Mutating a minibinder against a fungal CENP-V/GFA domain protein

The target was a CENP-V/GFA domain-containing protein from leotiomyceta, and the sequence used may be just one domain of it. Its binding site combined strands rich in aromatic side chains, several loops and a short helical stretch.

Target sequence: MTSSDNIKTYTGSCHCGFLRYSIDIDLAEPKATKCNCSICLKLNILSLKIEPPSTLTLISPPTKDDPLLGNYTHGSKSIHFYFCKTCGVSAFYEGKYVTLDGTEVYTLNVNAVTLDPDQGIDLRQFKVQYWDGKASNWAAGARDEPYPGGSY

Starting binder, 69 residues in three helices: SNIIEQLDEMLFMMYMELDEEEVEVMEEILKIIRKIIKKSGGDIDDPDVQKIIAEILQEIVKIIKELKK

Co-folded model of the target and the binder:
């Protein structure tokens, strides 16, 4: 078999069932990140990058502007954290940034704890890397354990 | 795991943490950095160059956060 062409469709949802999505991704070697910044800690995000963002399909609600789908922004308001207003679950976030060479990039991450059970996913097997966003300590890079103020 | 991934993560987090005016300033700083590197004959894709850029941007973000206090 050639390299990681094992892309599968996985579903995720909030607790009450209103917010539902699917992603196409290769999870043979699942990797995720956690950051100790305030929003990531308070939303308890286990961040799984979706590349390209178009491989996420919002199943319910049909559009992102549904009034029961929460859309939280902060700072520049370029980054949108989507959550179910009924049960409070934060499912995915997306937004844009400009790379070093001037290219505008749109990125999307799901909160991997919102992936539905019984799909061959074992969250214990995710390799988790930790960032120090609280101290803006990005040059130190990601590591295998939380920075001060972070959690597992 | 490399410096390119670290730089991309830092840039993304800048858009989350900084307000609109601060992001505009950072984008102009990035334009200046790119011009200096190009004029000096440097290679922006060189990992050593990218590490220096990441450290500069990180320190600028820390200064901006301190000024907000």
């Amino acid at each position: 078999m050639t390299s990681s062409d094992n892309i599968k469709t996985y579903t995720g949802s909030c607790h009450c069932g209103f917010l539902r999505y699917s992603i196409d991704i290769d999870l043979a070697e699942p990797k995720a990140t956690k950051c100790n910044c305030s929003i990531c800690l308070k939303l308890n995000i286990l961040s799984l990058k979706i590349e390209p963002p178009s491989t996420l399909t919002l199943i319910s609600p049909p559009t992102k502007d549904d009034p029961l789908l929460g859309n939280y922004t902060h700072g520049s308001k370029s980054i949108h954290f989507y959550f179910c207003k009924t049960c409070g679950v934060s499912a995915f976030y997306e937004g844009k940034y400009v790379t070093l060479d001037g290219t505008e990039v749109y990125t999307l991450n799901v909160n991997a704890v919102t992936l539905d059970p019984d799909q061959g996913i074992d969250l214990r097997q995710f390799k988790v890397q930790y960032w120090d966003g609280k101290a803006s300590n990005w040059a130190a890079g990601a590591r295998d354990e939380p920075y001060p103020g972070g959690s597992y | 795991s490399n410096i390119i991934e670290q730089l991309d993560e830092m840039l993304f987090m800048m858009y989350m943490e900084l307000d609109e005016e601060e992001v505009e300033v950072m984008e102009e700083i990035l334009k200046i950095i790119r011009k200096i590197i190009k004029k000096s004959g440097g290679d922006i894709d060189d990992p050593d160059v990218q590490k220096i850029i990441a450290e500069i941007l990180q320190e600028i973000v820390k200064i901006i956060k301190e000024l907000k206090k």

On the target, the strands supplied Phe81, Tyr93, Tyr97 and Trp131, the loops Ser76, Leu100 and Ser136, and the helical stretch Trp138 and Ala139. The binder laid its first helix across the aromatic residues, while its third reached Ser136 through Ala139. None of these binders was made or assayed; all structures and binding effects are predictions. Each candidate was built from, and compared with, the best design so far, called the parent.

Candidate 1 carried E20T and I53F, and the modelled interface was essentially unchanged. Binder Glu20 had rested on target Ser76, which the shorter threonine only grazed, while Phe53 met target Leu100 as isoleucine had. The starting design remained the parent.

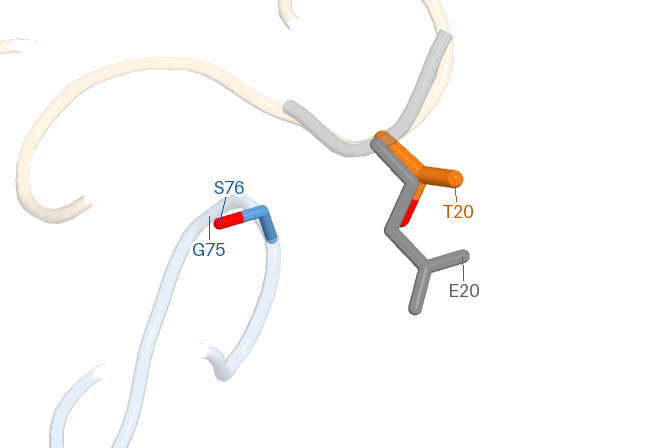
E20T beside target Gly75 and Ser76, with the old side chain gray, the new one orange and target residues blue. Here and below, any dashes link polar atoms that lie close in one sampled model; only those that persist from model to model count as bonds in the text.

Candidate 2, with M16I and L18F, far outperformed the parent in silico. Binder Ile16 kept methionine's contacts with target Ile39 and Phe81, added Ile79, and formed backbone hydrogen bonds to His74 and Gly75. A compact, branched side chain may have filled this hydrophobic patch while letting the backbone approach the loop. Binder Phe18 retained the backbone bond to target Ser76, and the distant Ser1 gained contacts with target Trp131 and Ala142. Neither mutation was tried alone, and both were carried forward.

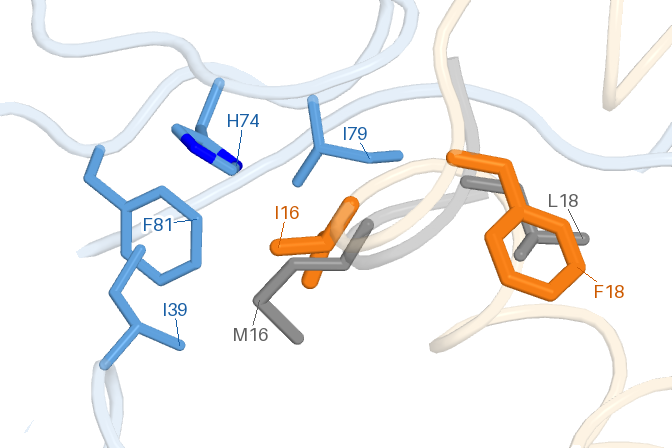
M16I and L18F with target Ile39, His74, Ile79 and Phe81.

Candidate 3 combined F12W, I16V and I44Y, and the modelled interface deteriorated sharply. Binder Val16 touched the same hydrophobic patch but lost the bonds to target His74 and Gly75. Trp12 stayed among the target's aromatics and hydrogen-bonded to Thr107, and Tyr44 added target Asp101. Binder Tyr15 also lost a backbone bond to target Ser76, suggesting a poorer fit against that loop.

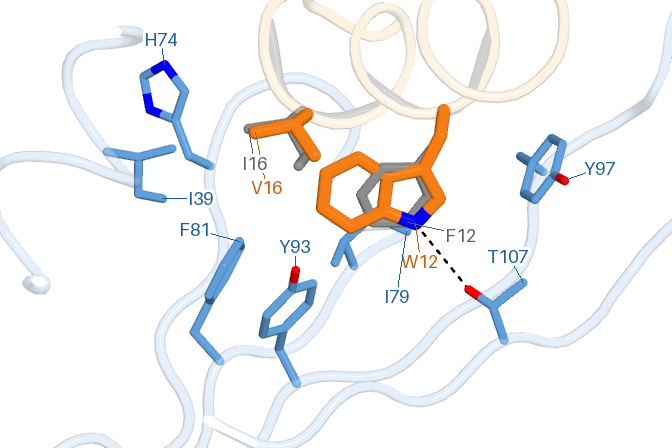
I16V and F12W with target Ile39, Ile79, Phe81, Tyr93, Tyr97 and Thr107.

In candidate 4, S1Q, Q58R and K62W were expected to reduce affinity greatly. Binder Gln58 had hydrogen-bonded to the backbone of target Trp138 and Ala139, whereas arginine hardly reached the surface. Gln1 and Trp62 made no lasting contact, so all three positions gave up their hold.

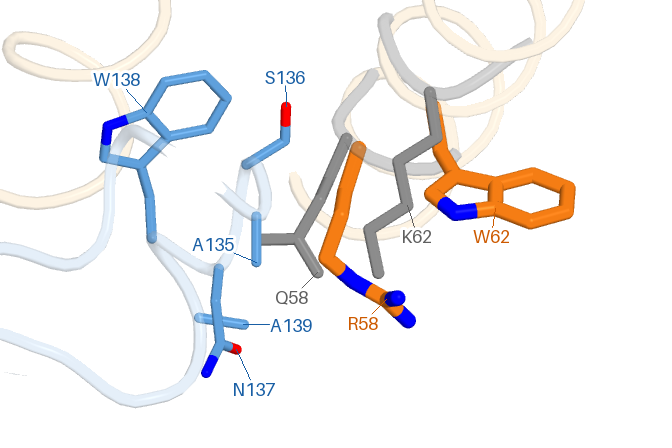
Q58R and K62W near target Ser136, Asn137, Trp138 and Ala139.

With E27K and A54K, candidate 5 was inferior by the score. Binder Lys27 merely brushed target Val98, as glutamate had, and Lys54 made a new contact with target Ala139. Nearby, binder Gln6 lost target Trp138 and Ser1 lost its packing, perhaps because the lysine crowded that corner.

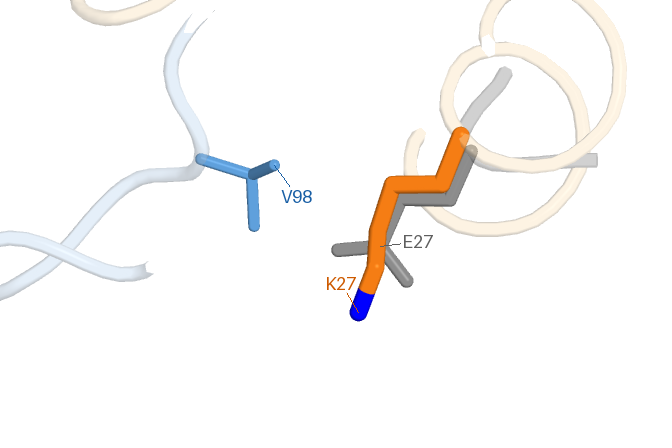
E27K beside target Val98.

Candidate 6 introduced D8N and I44L and underperformed in silico. Binder residue 8, now uncharged, moved from target Tyr97 to Thr99, and Leu44 barely reached target Leu100, which isoleucine had packed against. Binder Ser1 also came away from the target.

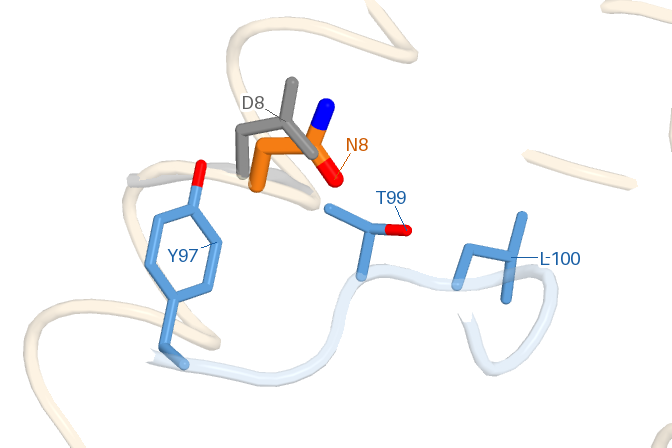
D8N with target Tyr97, Thr99 and Leu100.

M13K and K65E, in candidate 7, were expected to reduce affinity. Binder Lys13 kept methionine's contacts with target Cys37 and Trp138 but placed a charge against these nonpolar side chains. Glu65 still bonded to target Ser136 but lost the bond to the Gly133 backbone, plausibly because a carboxylate cannot donate to a carbonyl as lysine can.

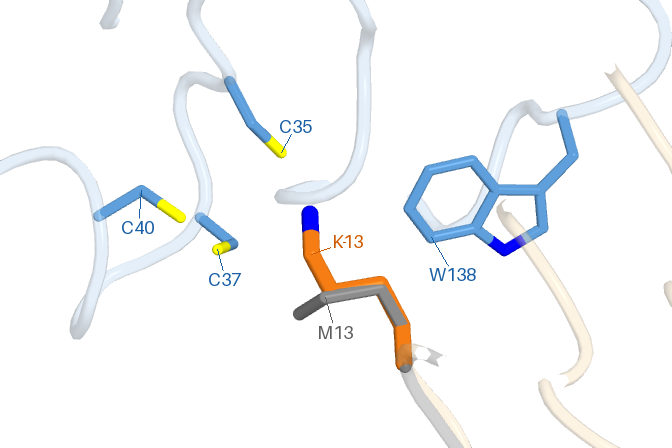
M13K with target Cys35, Cys37, Cys40 and Trp138.

Candidate 8 paired E17T with Q58R and was far inferior by the score. Binder Thr17 gained a contact with target Cys37, but Arg58 touched only Ala139 and again lacked glutamine's backbone bonds. Arginine may be too long for that spot.

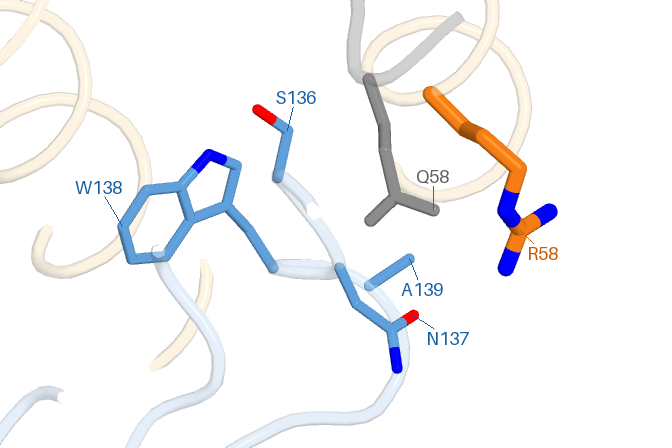
Q58R with target Ser136, Asn137, Trp138 and Ala139.

When candidate 9 brought in E17P, V23I and Q50F, the modelled interface deteriorated greatly. Binder Ile23 settled on target Ser76, and Phe50 met Gly141, whereas glutamine had skimmed Leu100. These added contacts did not explain the result, though Pro17 may have strained the end of the first helix, and binder Ser1 lost its hold.

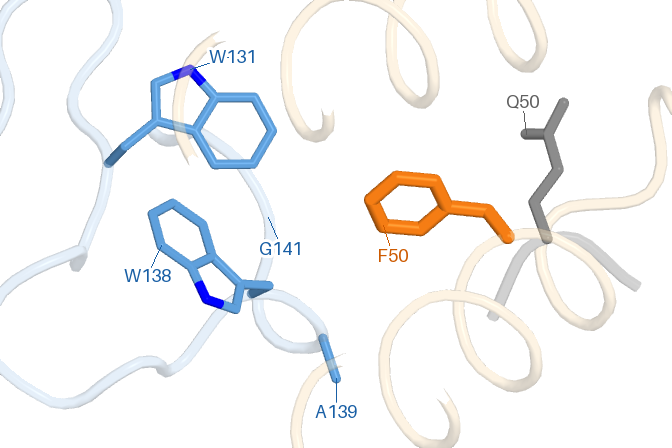
Q50F with target Trp131, Trp138, Ala139 and Gly141, the old binder laid onto the new pose.

Candidate 10 contained D8N, D19S and I44L and underperformed in silico. As in candidate 6, binder Asn8 shifted to target Thr99 and Leu44 drew back from Leu100. Ser19, like aspartate, only skirted target Gly75 and Ser76, and adding it did not rescue the pair.

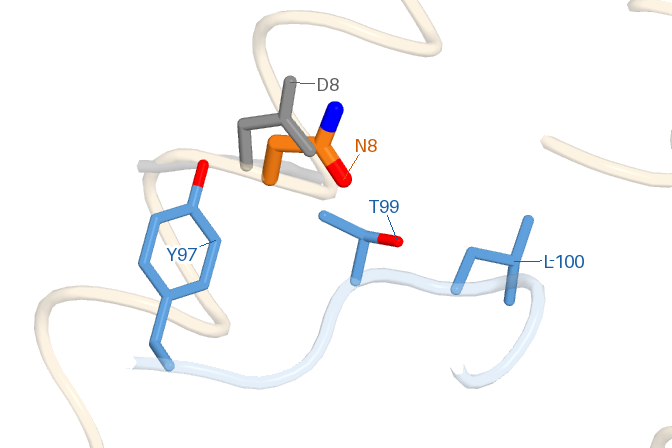
D8N near target Tyr97, Thr99 and Leu100.

For candidate 11, E9P, E17G and K62E were expected to reduce affinity substantially. Binder Glu9 had lain against target Trp131 and Trp138, but proline kept only Trp131. Gly17 made no steady contact, and Glu62 let go of target Ser136. Proline and glycine both tend to destabilize helices, which probably added to the cost.

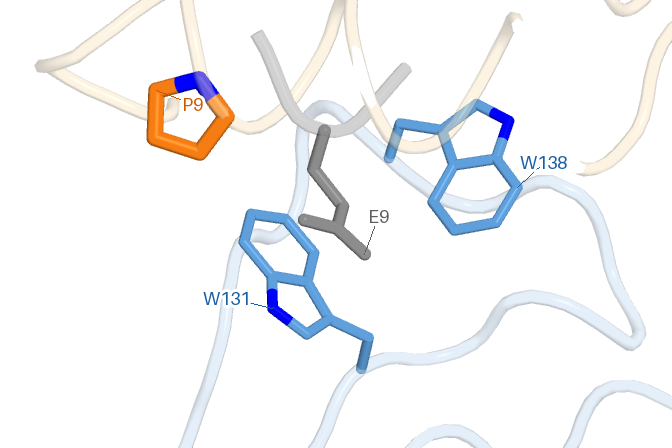
E9P with target Trp131 and Trp138.

Candidate 12, bearing Q6E, L11I and D19S, fell far below the parent by the score. Binder Glu6 kept target Trp131 and Gly141 but lost Trp138 and Ala139, where nearby carbonyls may disfavor a negative charge. Ile11 added target Leu100 to leucine's contacts, and Ser19 stayed peripheral.

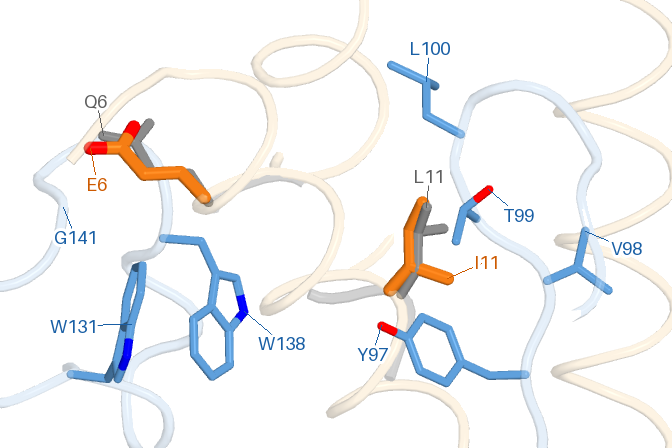
Q6E and L11I with target Tyr97, Thr99, Leu100, Trp131, Trp138 and Gly141.

The modelled interface deteriorated with S1L and I53T in candidate 13. Binder Leu1 lost serine's packing on target Trp131 and its hydrogen bond to the Ala142 backbone. Thr53 still met target Leu100, though with less nonpolar surface to offer.

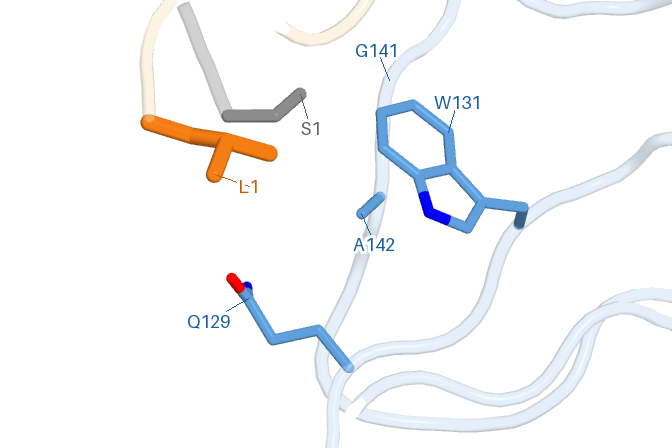
S1L with target Gln129, Trp131, Gly141 and Ala142.

Candidate 14 carried M10F and E20R and underperformed badly in silico. Binder Phe10 lay on target Trp138 as methionine had, Arg20 loosened from target Ser76, and binder Ser1 detached. These changes hardly accounted for so large a drop, although a rigid ring may fit beside Trp138 less easily than methionine.

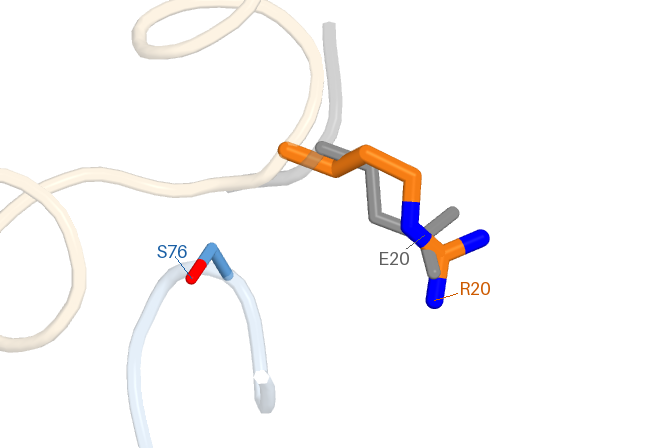
E20R beside target Ser76.

Candidate 15 combined Q6N, E27K and K35E and was expected to enhance affinity. The shorter binder Asn6 touched less of the target but kept Trp131 and gained a hydrogen bond to the Ala139 backbone. Lys27 now packed on target Val98, while Glu35 stayed off the interface. Binder Ser1 lost its packing yet kept its bond to target Ala142. The new bond is a plausible contributor, but no mutation was isolated, and E27K had also appeared in the weaker candidate 5. All three passed into the new parent.

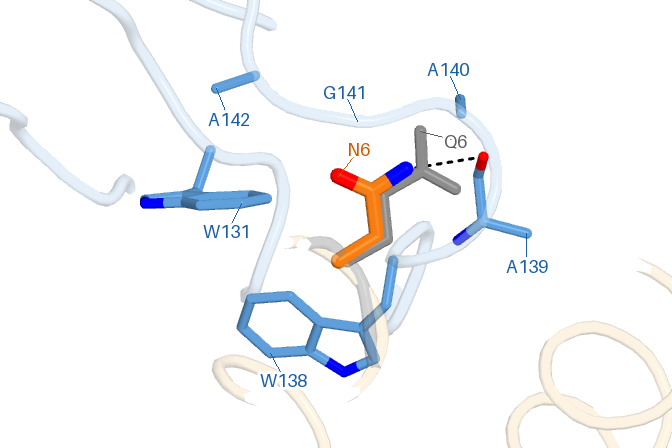
Q6N with target Trp131, Trp138, Ala139, Gly141 and Ala142.

With F18Y and Q58M, candidate 16 was far inferior by the score. Binder Tyr18 added a hydrogen bond to target Ser136. Met58 packed on target Asn137 and Ala139 but, lacking an amide, could not reproduce glutamine's backbone bonds. The bonds from binder Ser1 and Asn6 vanished too.

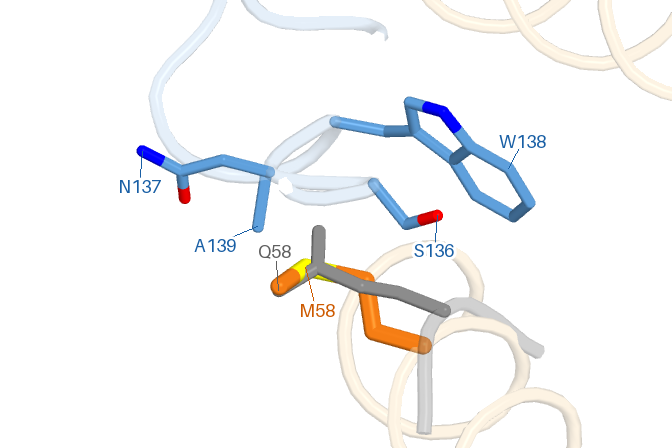
Q58M with target Ser136, Asn137, Trp138 and Ala139.

In candidate 17, L11I and D19S made the modelled interface deteriorate. Binder Ile11 traded target Thr99 for Leu100, and Ser19 again hardly touched. Binder Asn6 lost its hydrogen bond and Tyr15 left target Ile79, hinting that the first helix had shifted.

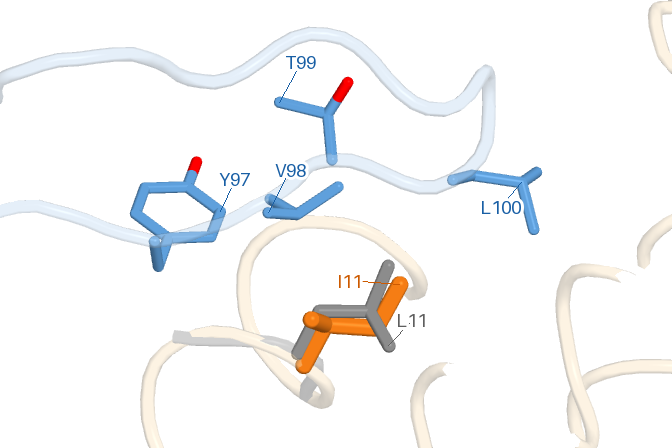
L11I with target Tyr97, Val98, Thr99 and Leu100.

Candidate 18 introduced S1R, I16L and E55L and greatly underperformed in silico. Binder Arg1 lost the bond to target Ala142, while Leu55 gained packing on Ala139. Leu16 kept target Ile39 and Phe81 but lost Ile79 and the Gly75 bond, reverting to the contacts of the original methionine.

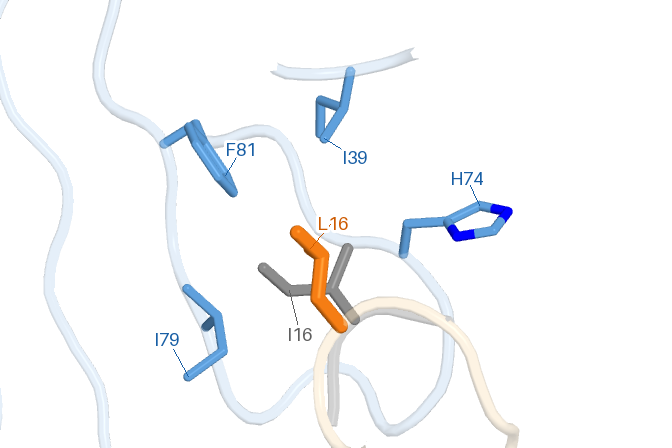
I16L with target Ile39, His74, Ile79 and Phe81.

N6E, I44L and K62D, in candidate 19, were expected to reduce affinity. Binder Glu6 exchanged the hydrogen bond to target Ala139 for packing on Gly141, and Asp62 lost target Ser136. Leu44 stayed on target Leu100 this time, while binder Met13 and Ile16 lost target Cys37 and Ile39, respectively.

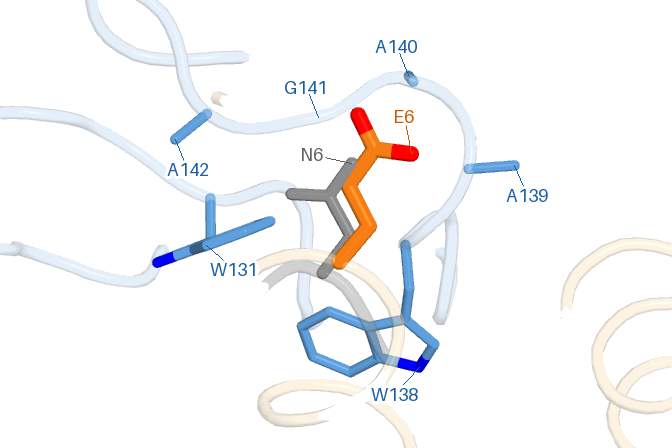
N6E with target Trp131, Trp138, Ala139, Gly141 and Ala142.

The best design was candidate 15, carrying Q6N, M16I, L18F, E27K and K35E. It far outperformed the starting binder in silico, and its interface was predicted with confidence.

Final sequence: SNIIENLDEMLFMMYIEFDEEEVEVMKEILKIIREIIKKSGGDIDDPDVQKIIAEILQEIVKIIKELKK

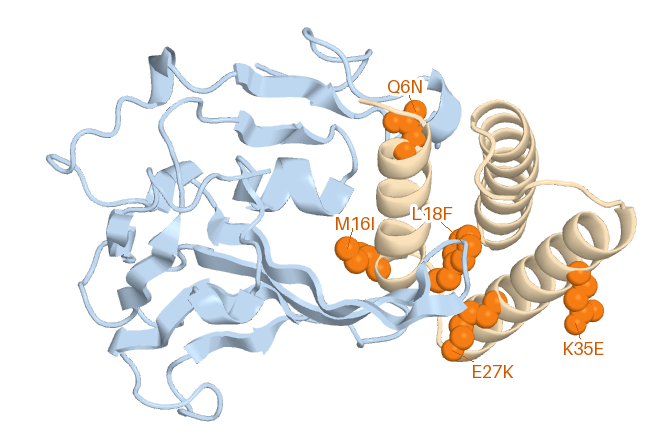
The final complex, with the target pale blue, the binder pale orange and side chains that differ from the start as orange spheres.

Because mutations always came in groups, the preferences at single positions are inferences. The predictions favored a largely hydrophobic first helix on the binder: Leu11, Phe12 and Tyr15 around target Tyr97, Met10 and Met13 against target Trp138, and Ile16 on target Ile39, Ile79 and Phe81. Isoleucine's particular shape seemed to matter at position 16, where it accompanied backbone pairing with the target's Gly75 loop. Binder Ile44 and Ile53 provided nonpolar cover for target Leu100.

Around this core, the predictions favored hydrogen-bond donors able to reach the target backbone: binder Ser1 to Ala142, Asn6 to Ala139, Gln58 to Trp138 and Ala139, and Lys65 to Gly133, with Lys62 resting on target Ser136. They disfavored designs with acidic residues at binder positions 6, 62 or 65, a larger residue at 1, arginine or methionine at 58, lysine at 13, or proline or glycine in the first helix. Extra contacts did not make up for losing those hydrogen bonds.